# Fitting a minibinder to an HMG box protein

The binder covers a largely helical surface of an HMG box domain-containing protein from Rhizophagus irregularis, where proline, methionine and tryptophan side chains lie among charged and polar ones.

Target sequence: MSDDITERVNEDNDTQVEKIISEINIHELFHVGNVKKVIESKNRNPSEEIGSWKLFNKVFKDVCPNYDNIEPMIISRVKTKIWESASANQKSIYATYSQNHNEEIRKIFPGVCPSA

Starting minibinder, 93 residues: DAAAYIIKELKKNGINYSVDNTLEKARIVADLVKSGKISLTDRDLINIMYVLIGNLPKDELKEVAKAFGVDSDGLSMEKMKKKIAVAFARQVN

Predicted structure:
């Protein structure tokens, strides 16, 4: 009987997670146009590299209805469940666009983001 | 509602949390609760930690796990996040 908090988190979340997944347009999450839109967004620093997971998280925020009204732990479970169910081709959209963007940054701004 | 305000403020940094930034913000929240300046439930603390760690890649998440005394070996990212968030809530409350 080691973790009462963990037990309550598991029980409360399952129904809500499935409800929110049913409200998300999976096709829009893995649509190249939406991924490009985030990369080109004026709300991010265009000189900054971006990894594929962070790119997915930004697109998810744009696609998920009522994102700001959903508990962060529920959002985390939803994102994880969707990503784990995604095909290799769907995941590769994020890897490819991330890699292509980061390569363009390295050509234009060699040494722009040195680690300190 | 203190929890809603804190979560809203932390979300302004969005996806750009680092390990050091996560640990700094967690300490600030813990100090506010322990000093009695705010009152947060376990669920509130769990959700706050999910904002701080939710977008960290796995290698950074393992660093945060170590800071909270969570053994990350063999754990999925989601299990790691849950254990970190629960550990935070227990250390604060």
């Amino acid at each position: 009987m080691s973790d009462d908090i963990t037990e309550r988190v598991n029980e409360d979340n399952d129904t809500q997670v499935e409800k929110i997944i049913s409200e998300i347009n999976i096709h829009e999450l893995f649509h190249v146009g939406n991924v490009k839109k985030v990369i080109e967004s004026k709300n991010r620093n265009p000189s900054e590299e971006i990894g594929s997971w962070k790119l997915f998280n930004k697109v998810f925020k744009d696609v998920c209805p009522n994102y700001d009204n959903i508990e962060p732990m529920i959002i985390s479970r939803v994102k994880t469940k969707i990503w784990e169910s995604a095909s290799a081709n769907q995941k590769s959209i994020y890897a490819t666009y991330s890699q292509n963007h980061n390569e363009e940054i390295r050509k234009i701004f060699p040494g722009v983001c040195p680690s300190a | 509602d203190a929890a809603a305000y804190i979560i809203k403020e932390l979300k302004k940094n969005g996806i750009n949390y680092s390990v050091d930034n996560t640990l700094e913000k967690a300490r600030i929240v813990a100090d506010l609760v322990k000093s009695g300046k705010i009152s947060l439930t376990d669920r509130d603390l769990i959700n706050i930690m999910y904002v701080l760690i939710g977008n960290l890649p796995k290698d950074e998440l393992k660093e945060v796990a170590k800071a909270f005394g969570v053994d990350s070996d063999g754990l999925s990212m989601e299990k790691m996040k849950k254990k970190i968030a629960v550990a935070f809530a227990r250390q604060v409350n």

Every structure and binding outcome here comes from computational prediction, not measurement. Each mutant is built on, and compared with, the best design so far, called the working design. Residues belong to the binder unless marked as the target's.

## 1. Asn16Asp + Glu63Ala

Problem: Neither loop residue Asn16 nor Glu63 in helix 4 steadily touches the target. Can Asn16Asp + Glu63Ala matter?

Solution: Predicted binding is stronger, and both substitutions are kept. Asp16 forms a salt bridge with target Lys58, while Ala63 makes no lasting contact. The charge pair may explain the gain, but neither substitution is tested alone.

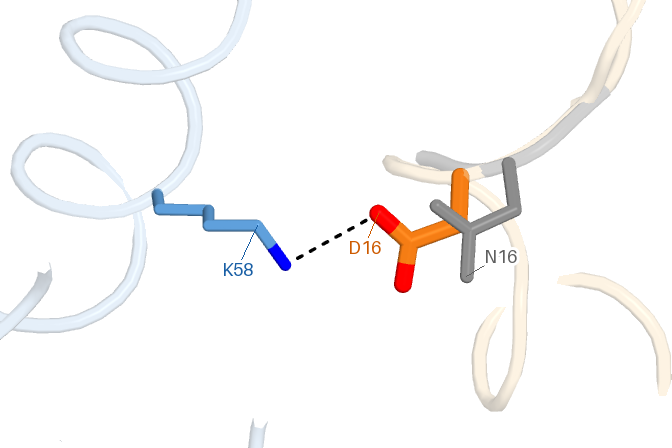
Asn16Asp beside target Lys58, with the old side chain gray, the new one orange and the target blue. Only one of the repeated predictions is pictured each time, with dashes for its possible hydrogen bonds; the text counts only contacts that most of the models share.

## 2. Ile15Gly + Lys81Gln

Problem: Loop residue Ile15 rests against target Asn57, Lys58 and Lys61, and Lys81 in helix 5 hydrogen-bonds to target Ser76. What does Ile15Gly + Lys81Gln do?

Solution: The predicted effect is strongly positive, and both join the working design. Gly15 gives up those contacts, and Gln81 bonds to target Thr80. The Gly54 backbone gains a bond to target Lys79, and Glu78 pairs with target Arg77. Shedding bulk and positive charge may let the binder settle against this basic region.

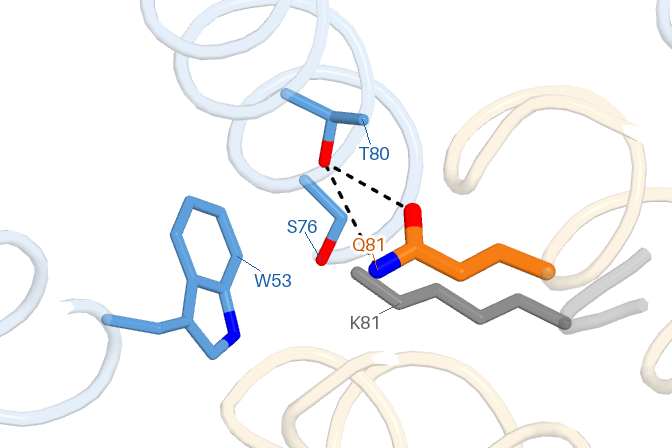
Lys81Gln with target Trp53, Ser76 and Thr80.

## 3. Lys11Tyr + Lys82Arg

Problem: Lys11 in helix 1 grazes target Asp68, Ile70 and Pro72, while Lys82 in helix 5 meets target Val9 and Asn10. How does Lys11Tyr + Lys82Arg fare?

Solution: Predicted binding is about the same, so neither is kept. Tyr11 finds no steady partner, and Arg82 leans on target Asn10 without lysine's hydrogen bond. Gains and losses elsewhere may cancel.

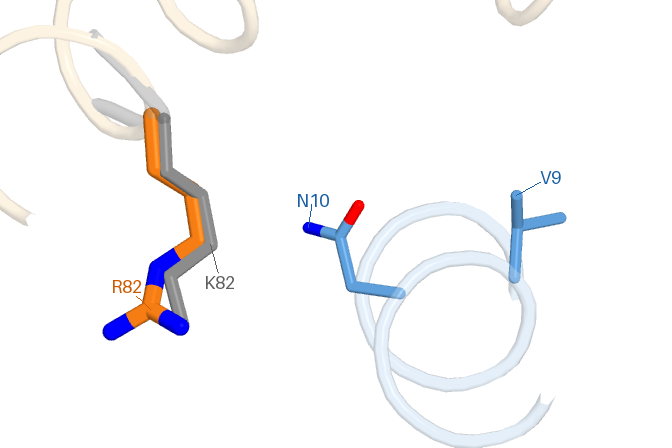
Lys82Arg with target Val9 and Asn10.

## 4. Ile46Thr + Asn55Arg

Problem: Ile46 in helix 3 lies against target Met73, and loop residue Asn55 hydrogen-bonds to target Trp53, Asn57 and Lys79. What follows from Ile46Thr + Asn55Arg?

Solution: Predicted binding is much weaker, and the binder cannot be placed reliably. Threonine offers less hydrophobic surface, and arginine could repel target Lys79, so either might be responsible.

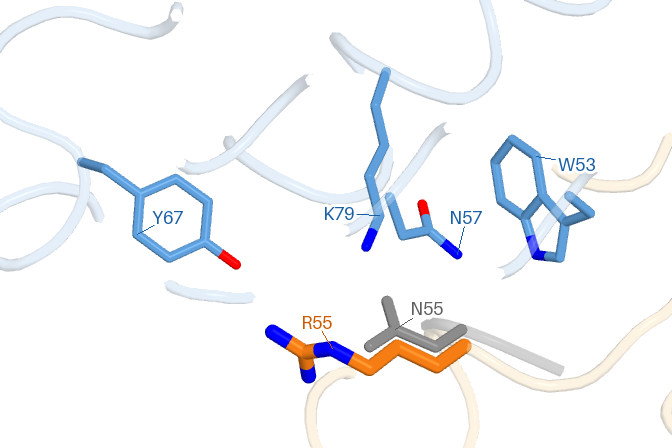
Asn55Arg laid onto the working design's pose, with target Trp53, Asn57, Tyr67 and Lys79.

## 5. Ala4Glu + Asn55Asp

Problem: Ala4 in helix 1 has no steady contact, and Asn55 holds the bonds just described. What about Ala4Glu + Asn55Asp?

Solution: The predicted effect is neutral, and the working design stands. Glu4 stays unengaged. Asp55 forms a salt bridge with target Lys79 but loses the hydrogen bond to target Asn57, perhaps an even trade.

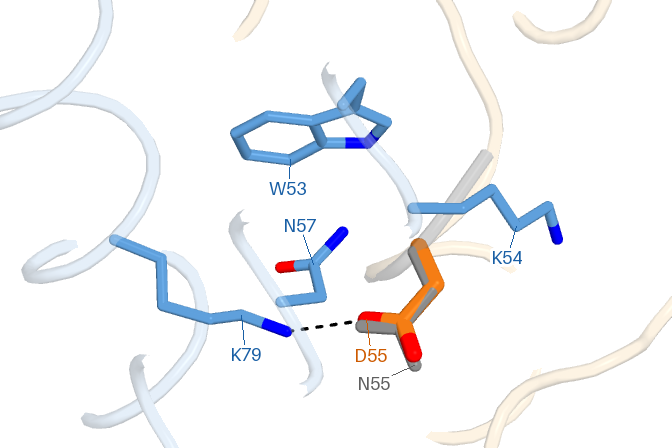
Asn55Asp with target Trp53, Lys54, Asn57 and Lys79.

## 6. Gly54Val + Met77Asn

Problem: Gly54 in helix 3 bonds through its backbone to target Lys79, and Met77 in helix 5 rests on target Trp53. What does Gly54Val + Met77Asn bring?

Solution: The predicted effect is strongly negative. Val54 touches target Ser76 and switches its backbone bond to target Trp53, while Asn77 has no steady partner. Crowding and lost hydrophobic contact could both contribute.

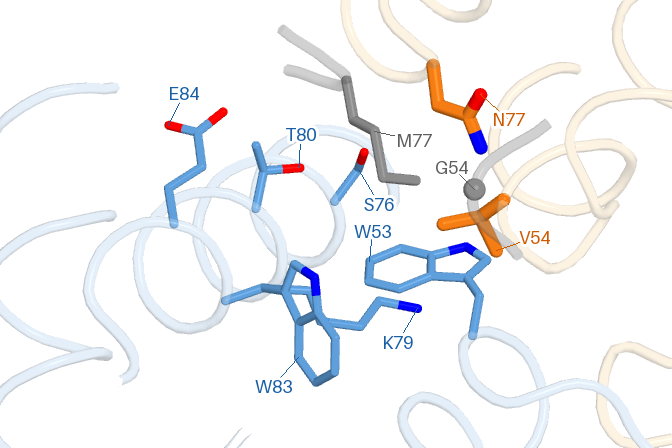
Gly54Val + Met77Asn with target Trp53, Ser76, Lys79 and neighbors.

## 7. Gly54Leu

Problem: Gly54 needs only its backbone to reach target Lys79. What happens with Gly54Leu alone?

Solution: Predicted binding is weaker. Leu54 keeps that bond and adds contact with target Ser76, while Asp16 comes near target Glu48 and Lys54. Glycine probably permits a close fit that a side chain disturbs.

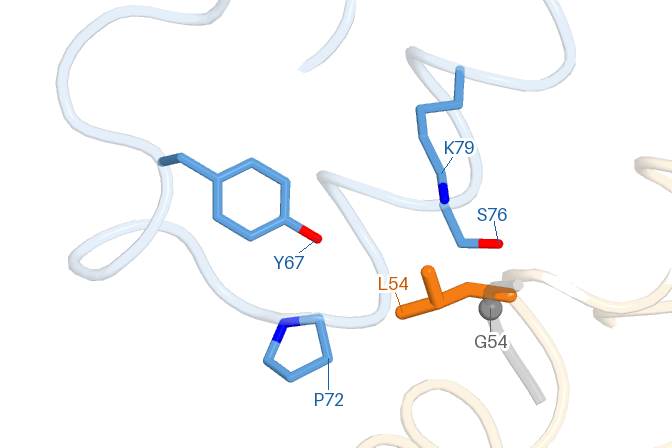
Gly54Leu with target Tyr67, Pro72, Ser76 and Lys79.

## 8. Val86Leu

Problem: Val86 in helix 5 sits against target Ile5. Does Val86Leu shift the prediction?

Solution: Predicted binding hardly moves, and valine stays. Leu86 makes no steady contact, which suggests this hydrophobic touch contributes little.

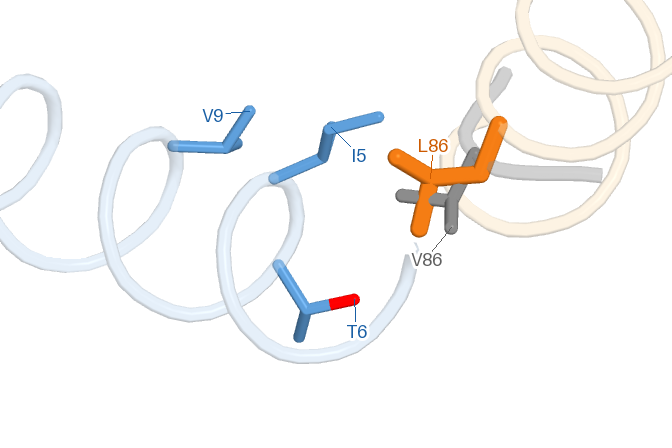
Val86Leu with target Ile5, Thr6 and Val9.

## 9. Arg43Glu + Val86Ile

Problem: Arg43 in helix 3 forms salt bridges with target Asp12 and Glu71 and touches target Met73; Val86 meets target Ile5. How does Arg43Glu + Val86Ile compare?

Solution: The predicted effect is negative. Glu43 faces the like charge of target Glu71, Asn47 loses several contacts, and Ile86 meets target Thr6. Repulsion is the likeliest cause, though it is not isolated.

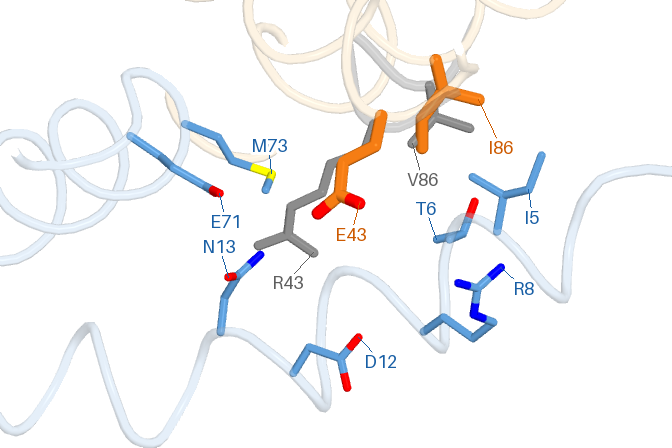
Arg43Glu + Val86Ile with target Ile5, Thr6, Asp12, Glu71 and neighbors.

## 10. Ile46Arg + Asn47Tyr

Problem: Ile46 touches target Met73. Its neighbor Asn47 nestles against target Glu71, Pro72 and Met73, hydrogen-bonding to the glutamate and the methionine's backbone. What comes of Ile46Arg + Asn47Tyr?

Solution: Predicted binding is far weaker. No trustworthy arrangement emerges, so overcrowding by two larger side chains is only a guess.

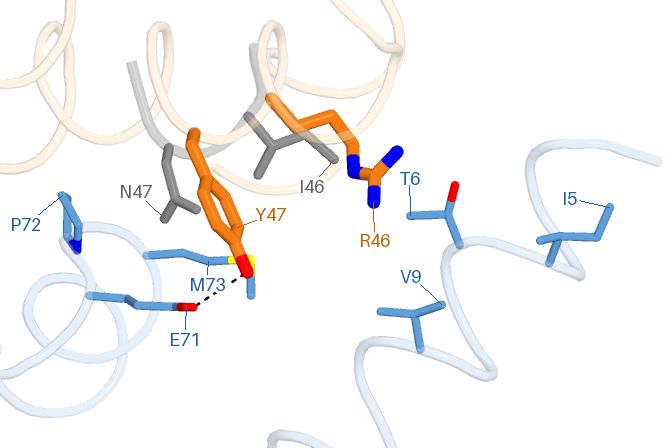
Ile46Arg + Asn47Tyr with target Val9, Glu71, Pro72, Met73 and neighbors.

## 11. Pro57Asp

Problem: Loop residue Pro57 lies on target Trp53. What does Pro57Asp do?

Solution: Predicted binding is stronger, and Asp57 enters the working design. It only brushes target Trp53 and Lys54, but Glu60 gains a salt bridge to that lysine. A more flexible, more acidic loop may suit this basic patch.

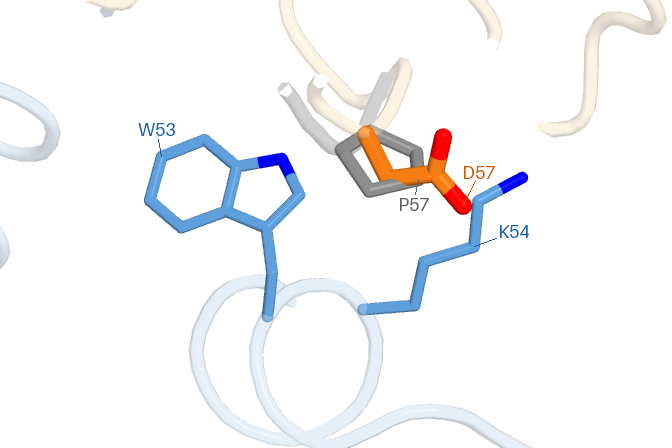
Pro57Asp with target Trp53 and Lys54.

## 12. Ile7Thr

Problem: Ile7 in helix 1 just reaches target Pro72. How does Ile7Thr fare?

Solution: Predicted binding is essentially unchanged, and isoleucine remains. Thr7 makes the same glancing contact, probably too marginal for polarity to matter.

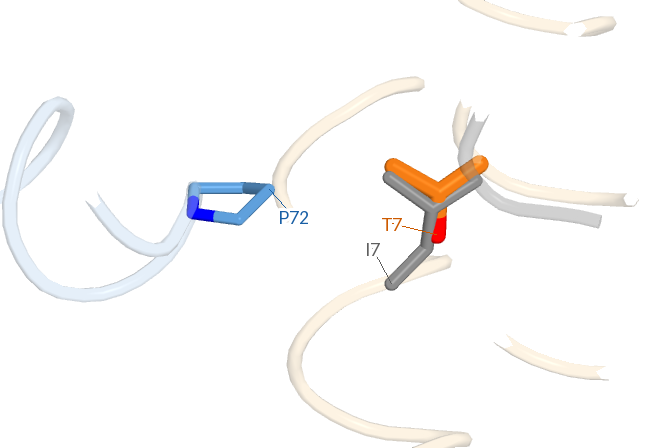
Ile7Thr with target Pro72.

## 13. Ser76Gly

Problem: The binder's own Ser76, in a loop, skims target Glu84. What follows from Ser76Gly?

Solution: The predicted effect is neutral, so serine stays. Gly76 skims the same residue, suggesting the hydroxyl adds little.

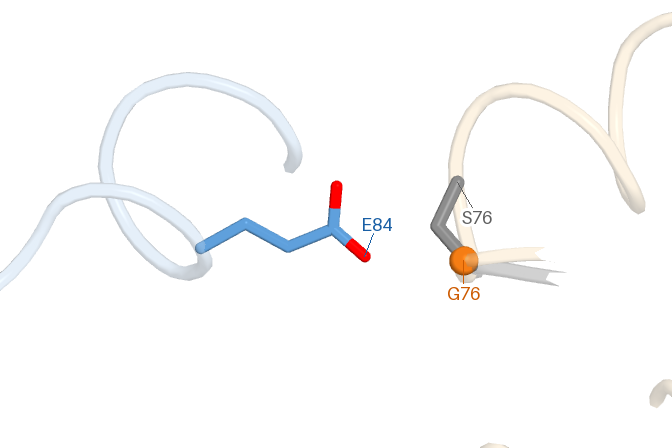
Ser76Gly with target Glu84.

## 14. Leu56Ala + Lys82Leu

Problem: Loop residue Leu56 bonds through its backbone to target Trp53, and Lys82 hydrogen-bonds to target Asn10. What about Leu56Ala + Lys82Leu?

Solution: Predicted binding holds level, and neither is adopted. Ala56 preserves the backbone bond. Leu82 lies against target Thr6 and Val9, which may offset its lost hydrogen bond.

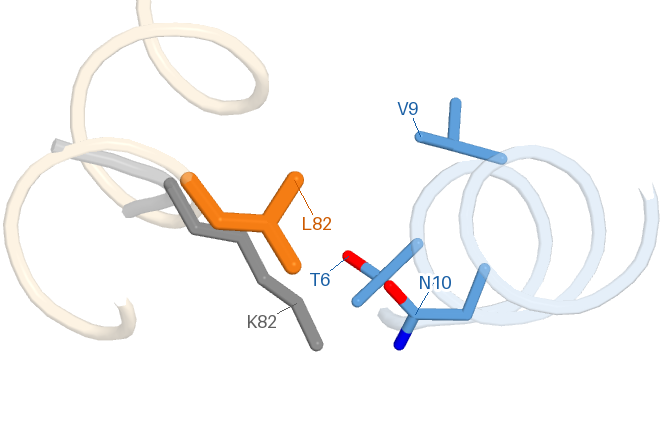
Lys82Leu with target Thr6, Val9 and Asn10.

## 15. Asn47Leu + Gly54Glu

Problem: Asn47 hydrogen-bonds to target Glu71 and Met73, and Gly54 to target Lys79. Where does Asn47Leu + Gly54Glu lead?

Solution: Predicted binding is much weaker. Glu54 gains a salt bridge to target Lys79, but Leu47 loses the hydrogen bonds and the contact with target Pro72. That loss, added bulk at position 54, or both may outweigh the charge pair.

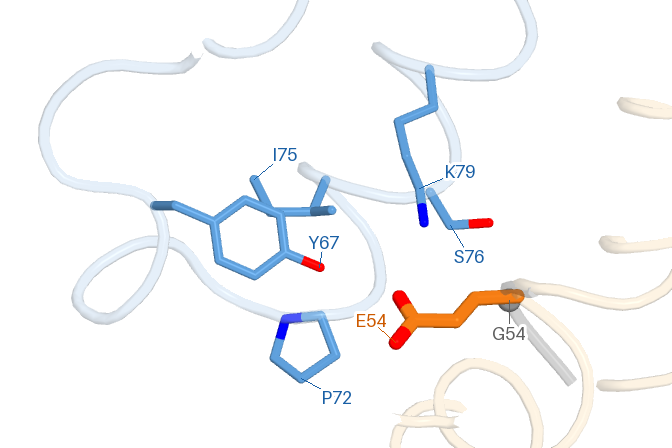
Gly54Glu with target Tyr67, Pro72, Ile75, Ser76 and Lys79.

## 16. Asn47His

Problem: Asn47 fits against target Glu71, Pro72 and Met73. What happens with the polar substitution Asn47His?

Solution: The predicted effect is large and negative. His47 still touches target Glu71 and Met73 but bonds to neither, and both it and Tyr50 lose target Pro72. The site seems to need asparagine's compact amide geometry.

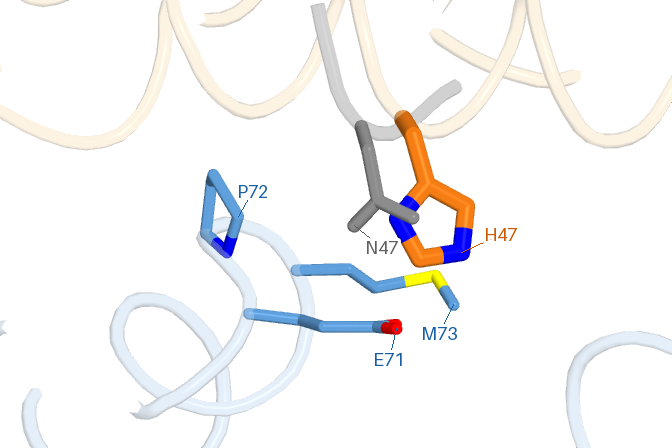
Asn47His with target Glu71, Pro72 and Met73.

## 17. Tyr50Asp + Val51Ile

Problem: In helix 3, Tyr50 covers target Pro72, Met73 and Ser76, and Val51 touches the same proline. How does Tyr50Asp + Val51Ile compare?

Solution: Predicted binding weakens. Both positions keep their partners, while Lys82 approaches the like charge of target Arg77. Aspartate probably covers this largely nonpolar patch less well than a ring does, although Ile51 could share the blame.

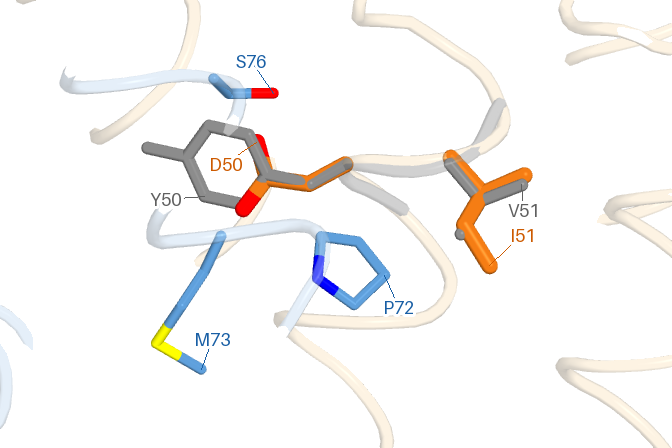
Tyr50Asp + Val51Ile with target Pro72, Met73 and Ser76.

## 18. Arg43Asn + Met77Ser

Problem: Arg43 pairs with target Asp12 and Glu71. Met77 rests on target Trp53 and bonds through its backbone to target Glu84. What does Arg43Asn + Met77Ser bring?

Solution: The predicted effect is negative. Asn43 only grazes target Glu71 and Met73, and Ser77 has no lasting contact. Either loss could account for this.

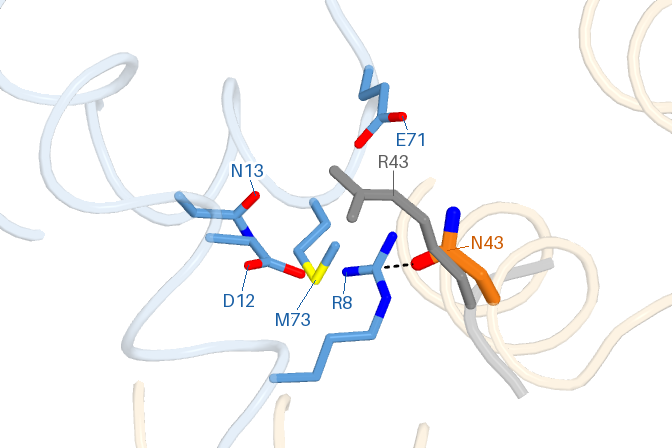
Arg43Asn with target Arg8, Asp12, Asn13, Glu71 and Met73.

## 19. Arg43Asn

Problem: Arg43 again starts out paired with target Asp12 and Glu71. What does Arg43Asn do alone?

Solution: Predicted binding is about the same, and arginine stays. The salt bridges vanish, as does the bond from Asn47 to target Glu71, so these appear dispensable. That points to Met77Ser as the likely liability in the previous mutant.

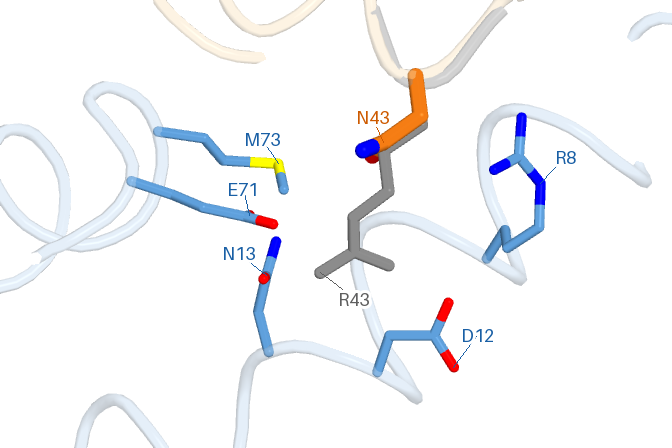
Arg43Asn with target Arg8, Asp12, Asn13, Glu71 and Met73.

## The resulting design

The best design carries Ile15Gly + Asn16Asp + Pro57Asp + Glu63Ala + Lys81Gln. Its predicted binding is far stronger than the starting design's, and its interface is modelled with confidence.

Final sequence: DAAAYIIKELKKNGGDYSVDNTLEKARIVADLVKSGKISLTDRDLINIMYVLIGNLDKDELKAVAKAFGVDSDGLSMEKMQKKIAVAFARQVN

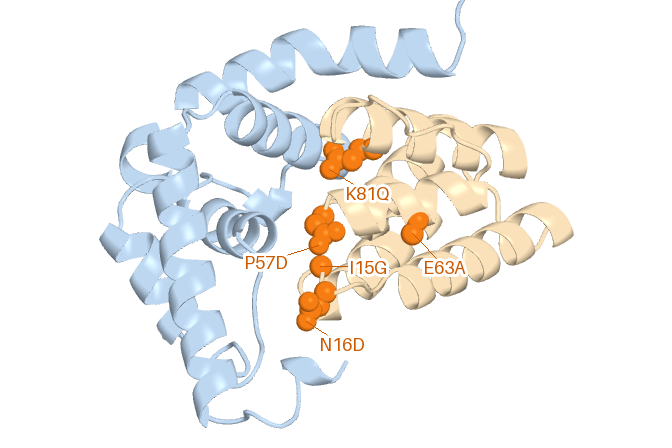
The final complex, with the target pale blue, the binder pale orange and side chains that differ from the start as orange spheres.

## What this target wants

The predictions favor helix 3 lying closely over target Pro72 and Met73. The clearest preferences are Asn47, whose amide bonds to the target backbone, and a bare glycine at position 54. Paired substitutions suggest, less directly, keeping hydrophobic Ile46 and aromatic Tyr50 on that patch, and a long nonpolar side chain at position 77 against target Trp53.

Around this core, the predictions favor acidic or neutral residues near the target's basic surface, as in the Gly15 and Asp16 loop, Asp57, Glu60 and Gln81, although only Asp57 is tested alone. Position 43 accepts arginine or asparagine. They argue against negative charge facing target Glu71, bulk at position 54, small polar residues at position 77 and replacing Asn47.